Student: The target is the S1-like domain of Schizosaccharomyces pombe protein C146.08c: SFDPPARLEKDQVVAKVVQLKGSALFMVVENNGQELLVEMPPKYRNKIWVRRNGFVIVDKSEFLEKDNKIDGTILYV

The starting antibody Fv, numbered sequentially along each chain, is: VH: QVQLVQSGAEVKKPGASVKVSCKASGYTSTDYRDNWVRQAPGQGLEWMGEIDTSNGRLYYDEKFQGRVTMTRDTSISTAYMELSRLRSDDTAVYYCARTVTRKGRSNSYWGQGTTVTVSS VL: DIQMTQSPSFLSASVGDRVTITCRASQSIRDKLAWYQQKPEKAPKRLIYKASKLQSGVPSRFSGSGSGTEFTLTISSLQPEDFATYYCQQSVGTTSTFGQGTKLEIK

This is the structural model for those sequences.
């Protein structure tokens, strides 16, 4: 579903897309100015279209304890 | 105990290519990230790129985009870095470094380095 | 591109001293910072990742702190084997950058 939730779950944030990096990777920025590298999961590739300056909901939960470049995944646009 | 052993020193002429190998032992995980880092004589560390085997993603520094190719052969636990169109300022020691994350802990292992000399 | 600046570039200290090395990023890198030690003619060794997490097998006299743009590596009681060059590394986004290094000499 592309509909945003009425409430964000723990470790979900709203962010603005600032740069398309290719290969379904995006740089986004939260309200606090922090930039995140996020990916579009393959299962949503044909259902969600991401534009520069658009807004997305990002789930960080599976990435908080990782030592990776990717900081989260896109859930909704 | 992960150990990374790199291929031996190389001497190349400008315009040639070099392919450095990095063989891992003592480990069975397919969930790791390999980085390539170089160090010119008397200089600091310079990141070249990363391959993340958990998702297959490749990341290259823009300085090397178009000249560097990083690959792997998981059947023999070996990573490769190939740098083409070599110049004299590519003379450096080239390191592979592997990061393995398990249960929130991250461990970093480094190869011994491979000296590549490019001279005209 | 994110610039990483270390200070000091060169540091001389005595065994037993508390030593700090600073790394500054040109923009926020959150906690995506690692610290490395490199002894002459050896490969680097990672000491700290995610700004403050100690690598397994690294002595507890090493610690890291900071977030955002300013980070420190602290050696609480300097030992003779700590003579080395120290590098910070940021890994935000799709690339990574090392600082220029801090050479630590033991007197």
């Amino acid at each position: 579903s592309f509909d945003p939730p009425a409430r964000l779950e723990k470790d979900q944030v709203v962010a603005k897309v600032v740069q398309l990096k290719g290969s379904a990777l995006f740089m986004v920025v939260e309200n606090n100015g922090q930039e995140l590298l996020v990916e579009m999961p393959p299962k949503y590739r044909n259902k969600i279209w991401v534009r520069r300056n658009g807004f997305v909901i990002v789930d960080k939960s599976e990435f908080l304890e990782k030592d990776n470049k990717i900081d989260g995944t896109i859930l909704y646009v | 105990q992960v150990q990374l052993v790199q291929s031996g020193a190389e001497v190349k002429k400008p315009g040639a290519s070099v392919k450095v190998s990095c063989k891992a032992s003592g480990y069975t995980s397919t969930d790791y990230r390999d980085n390539w880092v170089r160090q010119a004589p008397g200089q600091g560390l310079e990141w070249m790129g990363e391959i993340d085997t958990s998702n297959g993603r490749l990341y290259y520094d823009e300085k090397f985009q178009g000249r560097v190719t990083m690959t792997r052969d998981t059947s023999i636990s070996t990573a490769y870095m190939e740098l083409s169109r070599l110049r004299s300022d590519d003379t450096a020691v080239y390191y592979c470094a592997r990061t393995v994350t398990r249960k929130g802990r991250s461990n970093s292992y480094w190869g011994q380095g491979t000296t590549v000399t490019v001279s005209s | 591109d994110i610039q990483m600046t270390q200070s000091p570039s060169f540091l001389s200290a005595s065994v037993g001293d508390r030593v700090t090395i600073t790394c500054r990023a040109s923009q926020s890198i959150r906690d995506k910072l690692a610290w490395y030690q490199q002894k002459p003619e050896k490969a680097p060794k990672r000491l700290i990742y995610k700004a403050s997490k100690l690598q397994s097998g690294v002595p507890s006299r090493f610690s890291g702190s900071g977030s955002g743009t300013e980070f420190t590596l602290t050696i609480s009681s300097l030992q003779p084997e700590d003579f080395a060059t120290y590098y910070c590394q940021q890994s935000v986004g799709t690339t990574s950058t090392f600082g220029q290094g801090t050479k630590l000499e033991i007197k």

Tutor: All structures and effects on binding here come from a computer model's assessment of the interface, not from measurement.

Student: What happens with VH R57M plus VL S91D and G93D?

Tutor: Predicted binding is unchanged, so the starting design remains the template. In CDR-H2, R57 forms a salt bridge with target E39 and a hydrogen bond to the backbone of target S23. Methionine keeps only nonpolar contact, with target A24 and L25. In CDR-L3, D91 and D93 pair with target K69 and K21, respectively, so gains and losses may cancel.

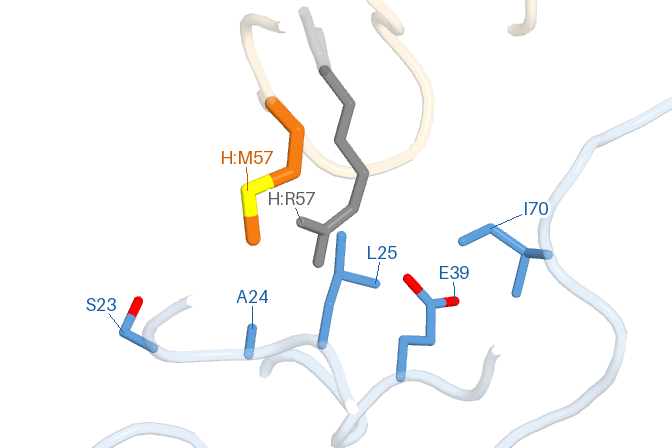
VH R57M near target S23, A24, L25 and E39, with the old side chain gray, the new one orange and target residues blue. Here and below, any dashes link polar atoms that lie close in one sampled model; the text counts only contacts that most of the models share.

Student: What about VH R33K with VL R30H and T94S?

Tutor: This variant is predicted to impair binding severely. In the template, VH R33 pairs with target D67, VL R30 pairs with target D71 while lying against Q34 and L36, and VL T94 rests on target K21 and L37. The variant cannot be placed reliably on the target. Weaker charge pairing is plausible, but no single change can be blamed.

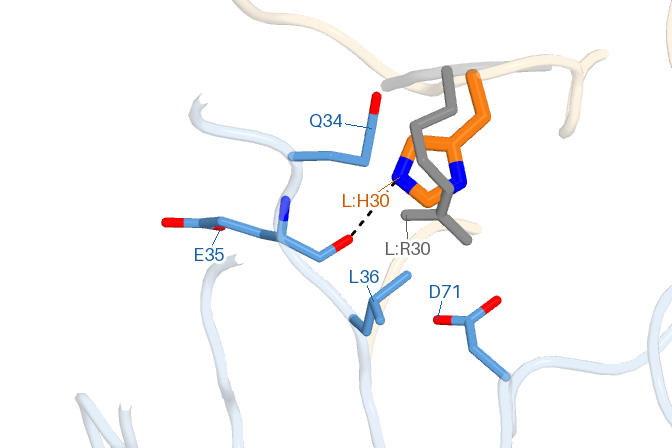
VL R30H with target Q34, E35, L36 and D71.

Student: And VH R33N and T99Y with VL G93I?

Tutor: Predicted binding is about the same, and the template stays. In CDR-H1, N33 keeps the hydrogen bond to the backbone of target D67 but loses the salt bridge. VH Y99 only grazes that aspartate, as threonine does. VL I93 adds packing against target M27, E35, L36 and L37, without a net gain for the variant.

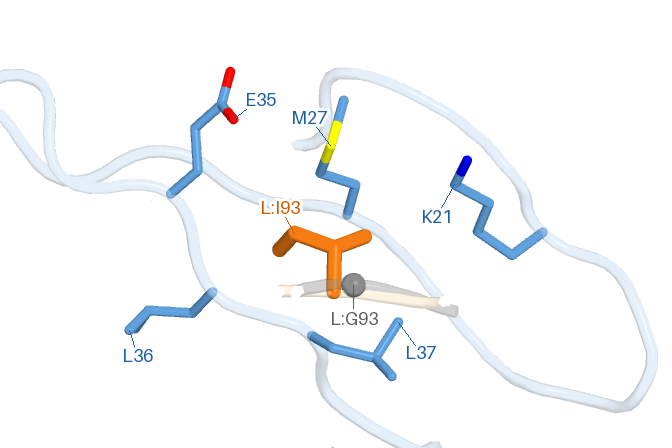
VL G93I with target M27, E35, L36 and L37.

Student: How does VH R57F fare with VL K50G and T94E?

Tutor: The combination is computed to be unfavorable. VH F57 lies against target A24, L25, E39 and I70 but cannot make arginine's polar bonds. VL G50 loses the lysine's hydrogen bond to the backbone of target L64. These losses may outweigh the new salt bridge from VL E94 to target K21.

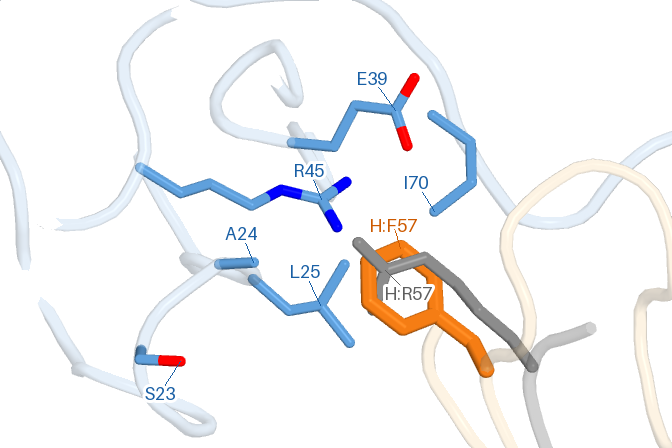
VH R57F with target A24, L25, E39 and I70.

Student: What do VH S29F and R57Y with VL V92S do?

Tutor: They are predicted to improve binding, and this variant becomes the template. VH Y57 sits against target L25 and I70 and hydrogen-bonds to target E39 and R45. A ring bearing a hydroxyl seems to suit this partly nonpolar, partly charged patch. Nearby, VH E50, D52 and Y59 gain contacts with target K69, N68 and L25, respectively. VH 29 and VL 92 make no lasting target contact before or after, so tyrosine is the likeliest contributor, though it is not isolated.

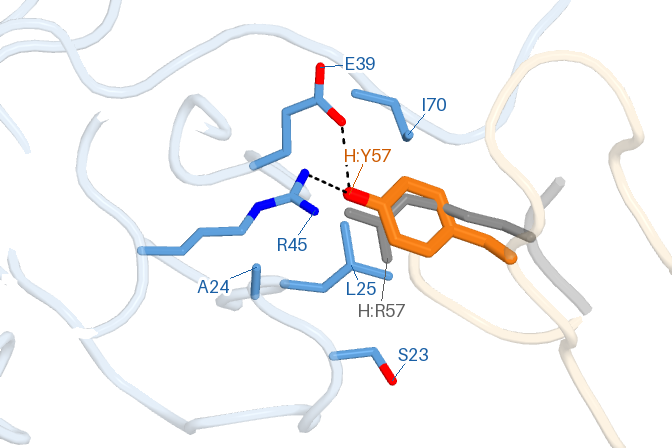
VH R57Y with target L25, E39, R45 and I70.

Student: What about VH L58I and V100I with VL K53R?

Tutor: Predicted binding is unchanged, and none is kept. Neither VH position engages the target with either side chain. In CDR-L2, arginine preserves the lysine's salt bridge to target E65, so the chemistry changes little.

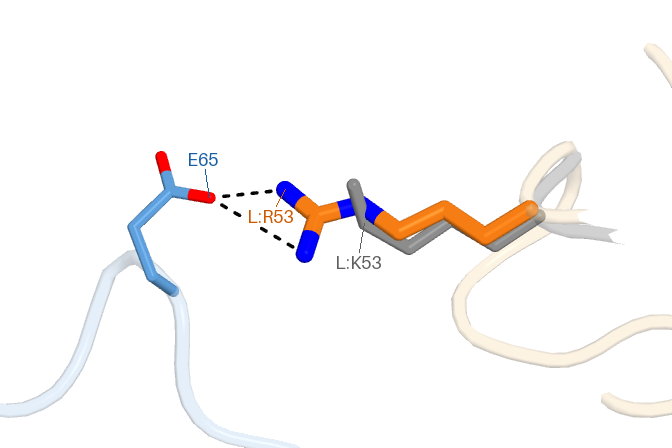
VL K53R with target E65.

Student: Suppose VH L58I and VL K53R come with VH R33Q instead?

Tutor: The variant is about level by the score, so the template stands. VH Q33 touches target N68 but gives up arginine's bonds to target D67. VH I58 stays out of contact, and VL R53 again pairs with target E65. The salt bridge from VH 33 appears dispensable here.

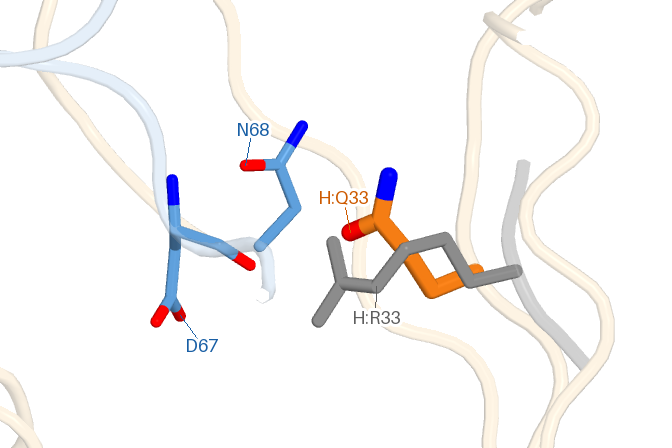
VH R33Q with target D67 and N68.

Student: How about VH D52L, N55W and Y57V?

Tutor: They are predicted to destabilize the complex greatly. These CDR-H2 changes remove the side chains that hydrogen-bond to target N68, E39 and R45, and put a bulky tryptophan where asparagine just reaches target I70. No dependable arrangement emerges, so lost polar bonds and crowding are only possible explanations.

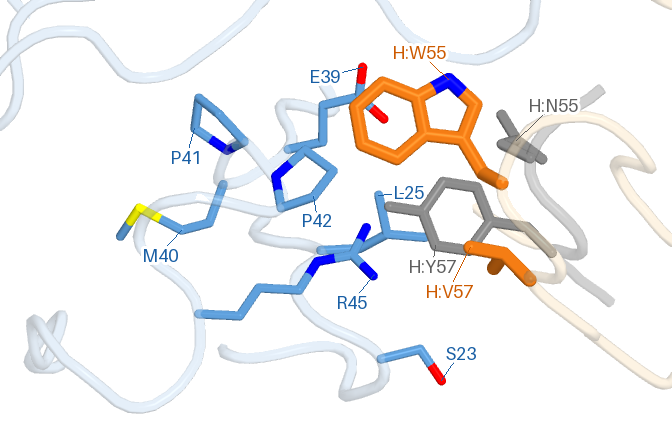
VH Y57V and N55W with target L25, E39, P42 and R45.

Student: What does VH S106H do alone?

Tutor: Predicted binding is sharply reduced. In CDR-H3, S106 nestles against target D67 and hydrogen-bonds to it. Histidine's contacts are uncertain because the complex is not modelled convincingly, but the loss belongs to this change. The site probably has room for a small hydroxyl group and not for a ring.

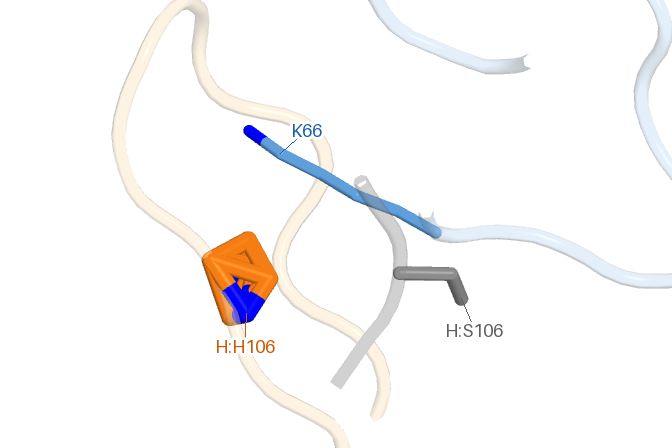
VH S106H near target K66, with the old binder laid onto the new pose.

Student: And VH T101E alone?

Tutor: It is computed to be favorable and joins the template. Threonine at this CDR-H3 position scarcely reaches target D67. Glutamate lies along target K66 and D67 and hydrogen-bonds to the D67 backbone. Its longer reach probably explains the gain. The nearby target lysine may also suit its charge, although no salt bridge appears.

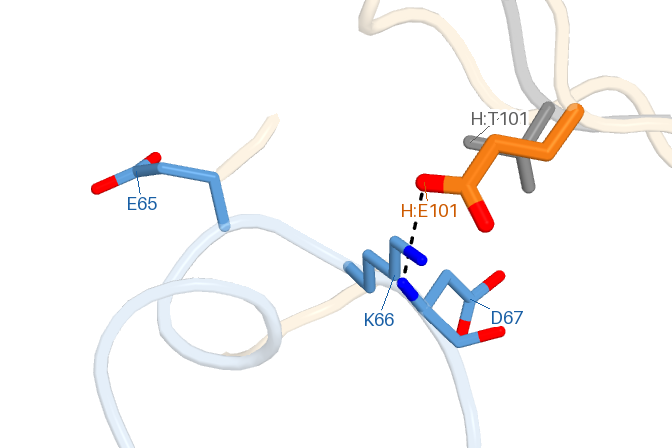
VH T101E with target E65, K66 and D67.

Student: What comes of VL K53R, Q55E and S92A?

Tutor: This variant is slightly superior by the score and becomes the template. VL R53 keeps the salt bridge to target E65 and adds a hydrogen bond to its backbone. VL 55 and 92 have no persistent target contact either way. Since K53R also occurs in earlier neutral variants, any benefit from it may depend on its surroundings.

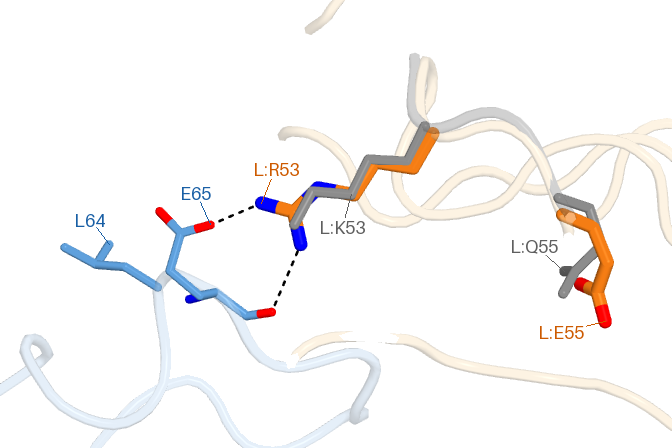
VL K53R and Q55E with target L64 and E65.

Student: What about VH T99I and E101T with VL S96D?

Tutor: Predicted binding is essentially unchanged, so the template is retained. VH T101 loses glutamate's hold on target K66 and D67, and VH 99 remains marginal. VL D96 gains a salt bridge to target K69, while VH E50 loses its own. New contacts, including VH W47 against that same lysine, may offset the losses.

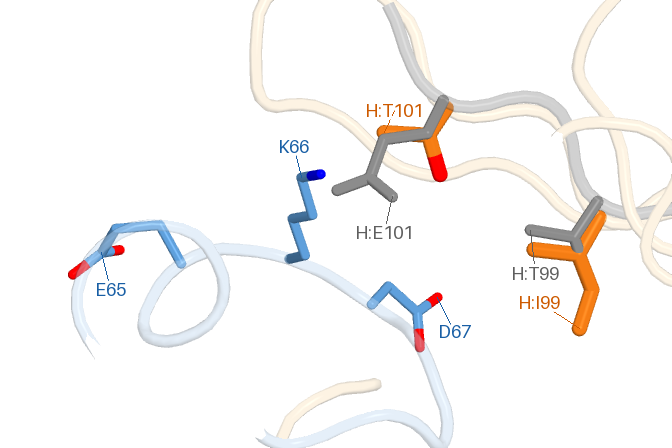
VH E101T and T99I with target E65, K66 and D67.

Student: And VH E50W and E101H with VL K50Q?

Tutor: These are computed to be strongly unfavorable. In the template, VH E50 pairs with target K69, VH E101 contacts target K66 and D67, and VL K50 bonds to the backbone of target L64 and K66. The variant yields no trustworthy structure, but disturbing the same target loop from both chains may be too much.

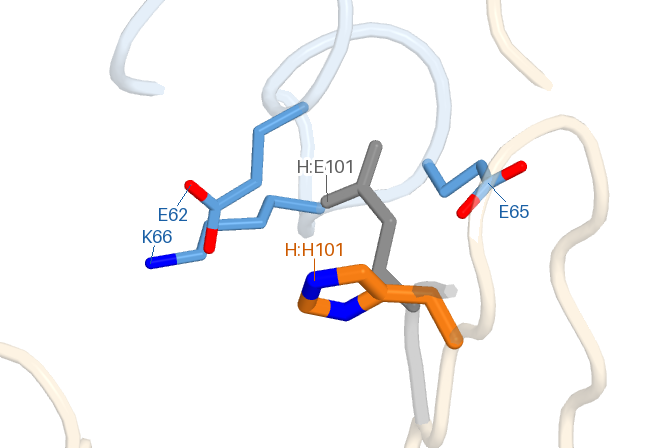
VH E101H near target E62, E65 and K66, with the old binder laid onto the new pose.

Student: How do VL G93V, T94I and T95Q fare?

Tutor: They are far inferior by the score. VL V93 meets target M27, and both it and VL I94 form backbone hydrogen bonds to target K69, which VL 95 still only brushes. However, threonine's packing against target K21 and L37 disappears, as does the bond from VH D52 to target N68. Bulkier residues may shift CDR-L3, but the contacts do not fully explain so large a drop.

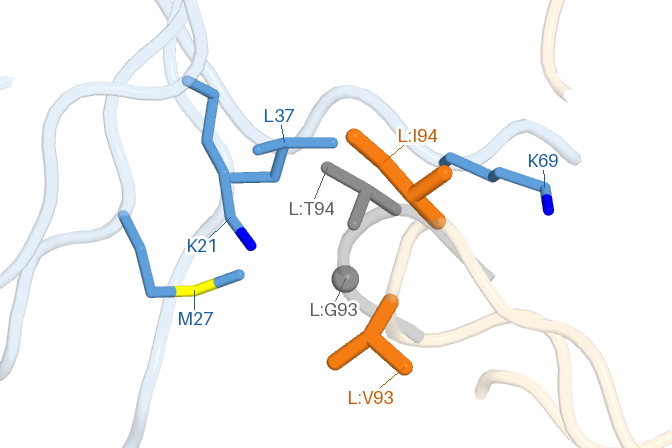
VL T94I and G93V with target K21, M27, L37 and K69.

Student: What about VH F29S, R33Q and G56D?

Tutor: The set is computed to be neutral and is not carried forward. VH 29 and 56 have no steady partner on the target before or after. VH Q33 loses the bonds to target D67 and only skims it and N68, again suggesting that arginine is optional.

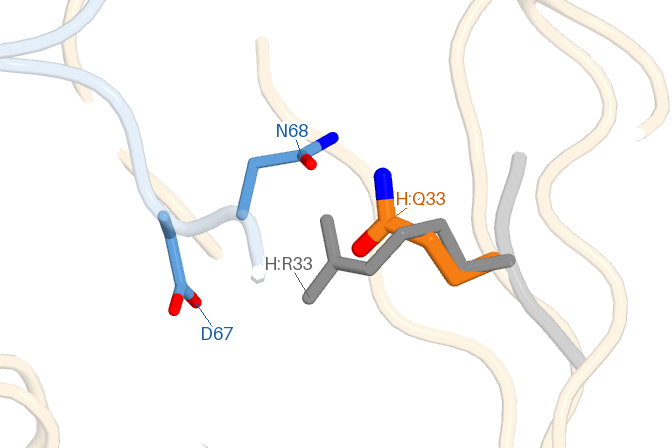
VH R33Q with target D67 and N68.

Student: What happens with VH E101S and R102L plus VL S96D?

Tutor: They are predicted to impair binding greatly. VH S101 still touches target K66 and bonds to the D67 backbone, but no longer packs against D67. VL D96 pairs with target K69. VH R33 loses its hold on target D67, though other variants tolerate that. The contacts thus explain little. VH 102 does not engage the target as either residue, so an indirect effect on CDR-H3 shape is possible.

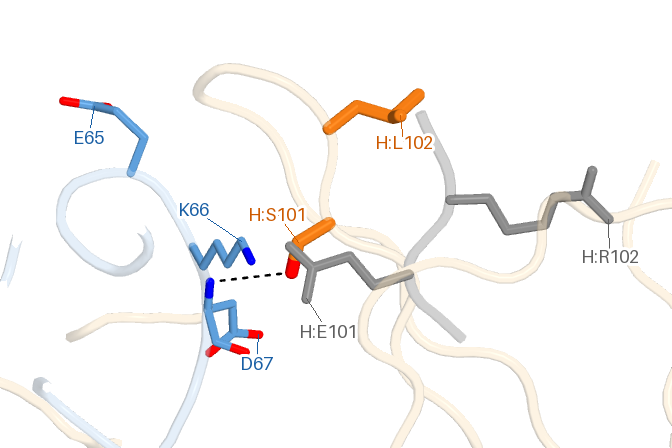
VH E101S and R102L with target E65, K66 and D67.

Student: And VH R33Q by itself?

Tutor: Predicted binding is unchanged, and the template keeps arginine. Glutamine gives up the salt bridge and hydrogen bond to target D67, while VL R30 trades its pairing with target D71 for one with target E30. The other binder residues around target D67 may be enough to hold it.

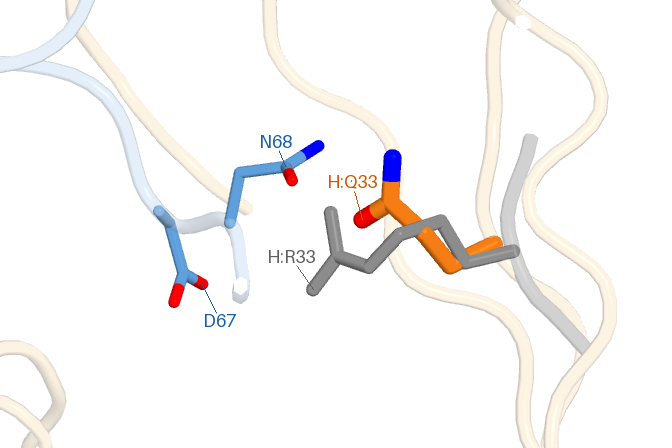
VH R33Q with target D67 and N68.

Student: Which design is best overall?

Tutor: The one carrying VH S29F, R57Y and T101E with VL K53R, Q55E and V92A, the last by way of serine. Its predicted binding is greatly improved over the start, and its interface is modelled with confidence. Its sequence is: VH: QVQLVQSGAEVKKPGASVKVSCKASGYTFTDYRDNWVRQAPGQGLEWMGEIDTSNGYLYYDEKFQGRVTMTRDTSISTAYMELSRLRSDDTAVYYCARTVERKGRSNSYWGQGTTVTVSS VL: DIQMTQSPSFLSASVGDRVTITCRASQSIRDKLAWYQQKPEKAPKRLIYKASRLESGVPSRFSGSGSGTEFTLTISSLQPEDFATYYCQQSAGTTSTFGQGTKLEIK

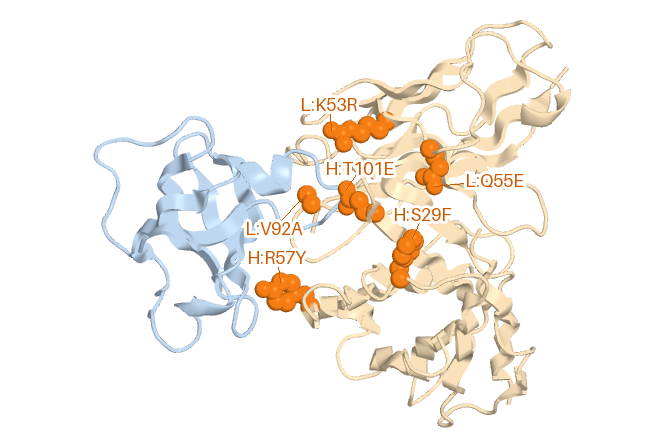
The whole final complex, with the target pale blue, the binder pale orange and side chains that differ from the start as orange spheres.

Student: What does this target want from a binder?

Tutor: The predictions favor polar contacts from both chains along the target stretch from L64 to D71. The clearest evidence is at target D67, where small serine is preferred to histidine at VH 106, and longer glutamate to threonine at VH 101. In the best design, VL R53, R46 and K32 meet the target acids E65, D67 and D71, respectively, and VL R30 also pairs with D71. VL K50 bonds to the target backbone, while acidic VH E50 and D52 meet target K69 and N68.

On the target patch formed by L25, E39, R45 and I70, the predictions favor tyrosine at VH 57, which can both pack and hydrogen-bond, though that evidence comes from combined changes. VH 33 accepts glutamine, and extra salt bridges from CDR-L3 bring no evident gain in these combinations. The predictions disfavor bulk at VH 106 and, judging from grouped changes, replacing the polar residues of CDR-H2 with hydrophobic ones, removing VL K50, or enlarging VL 93 to 95 together.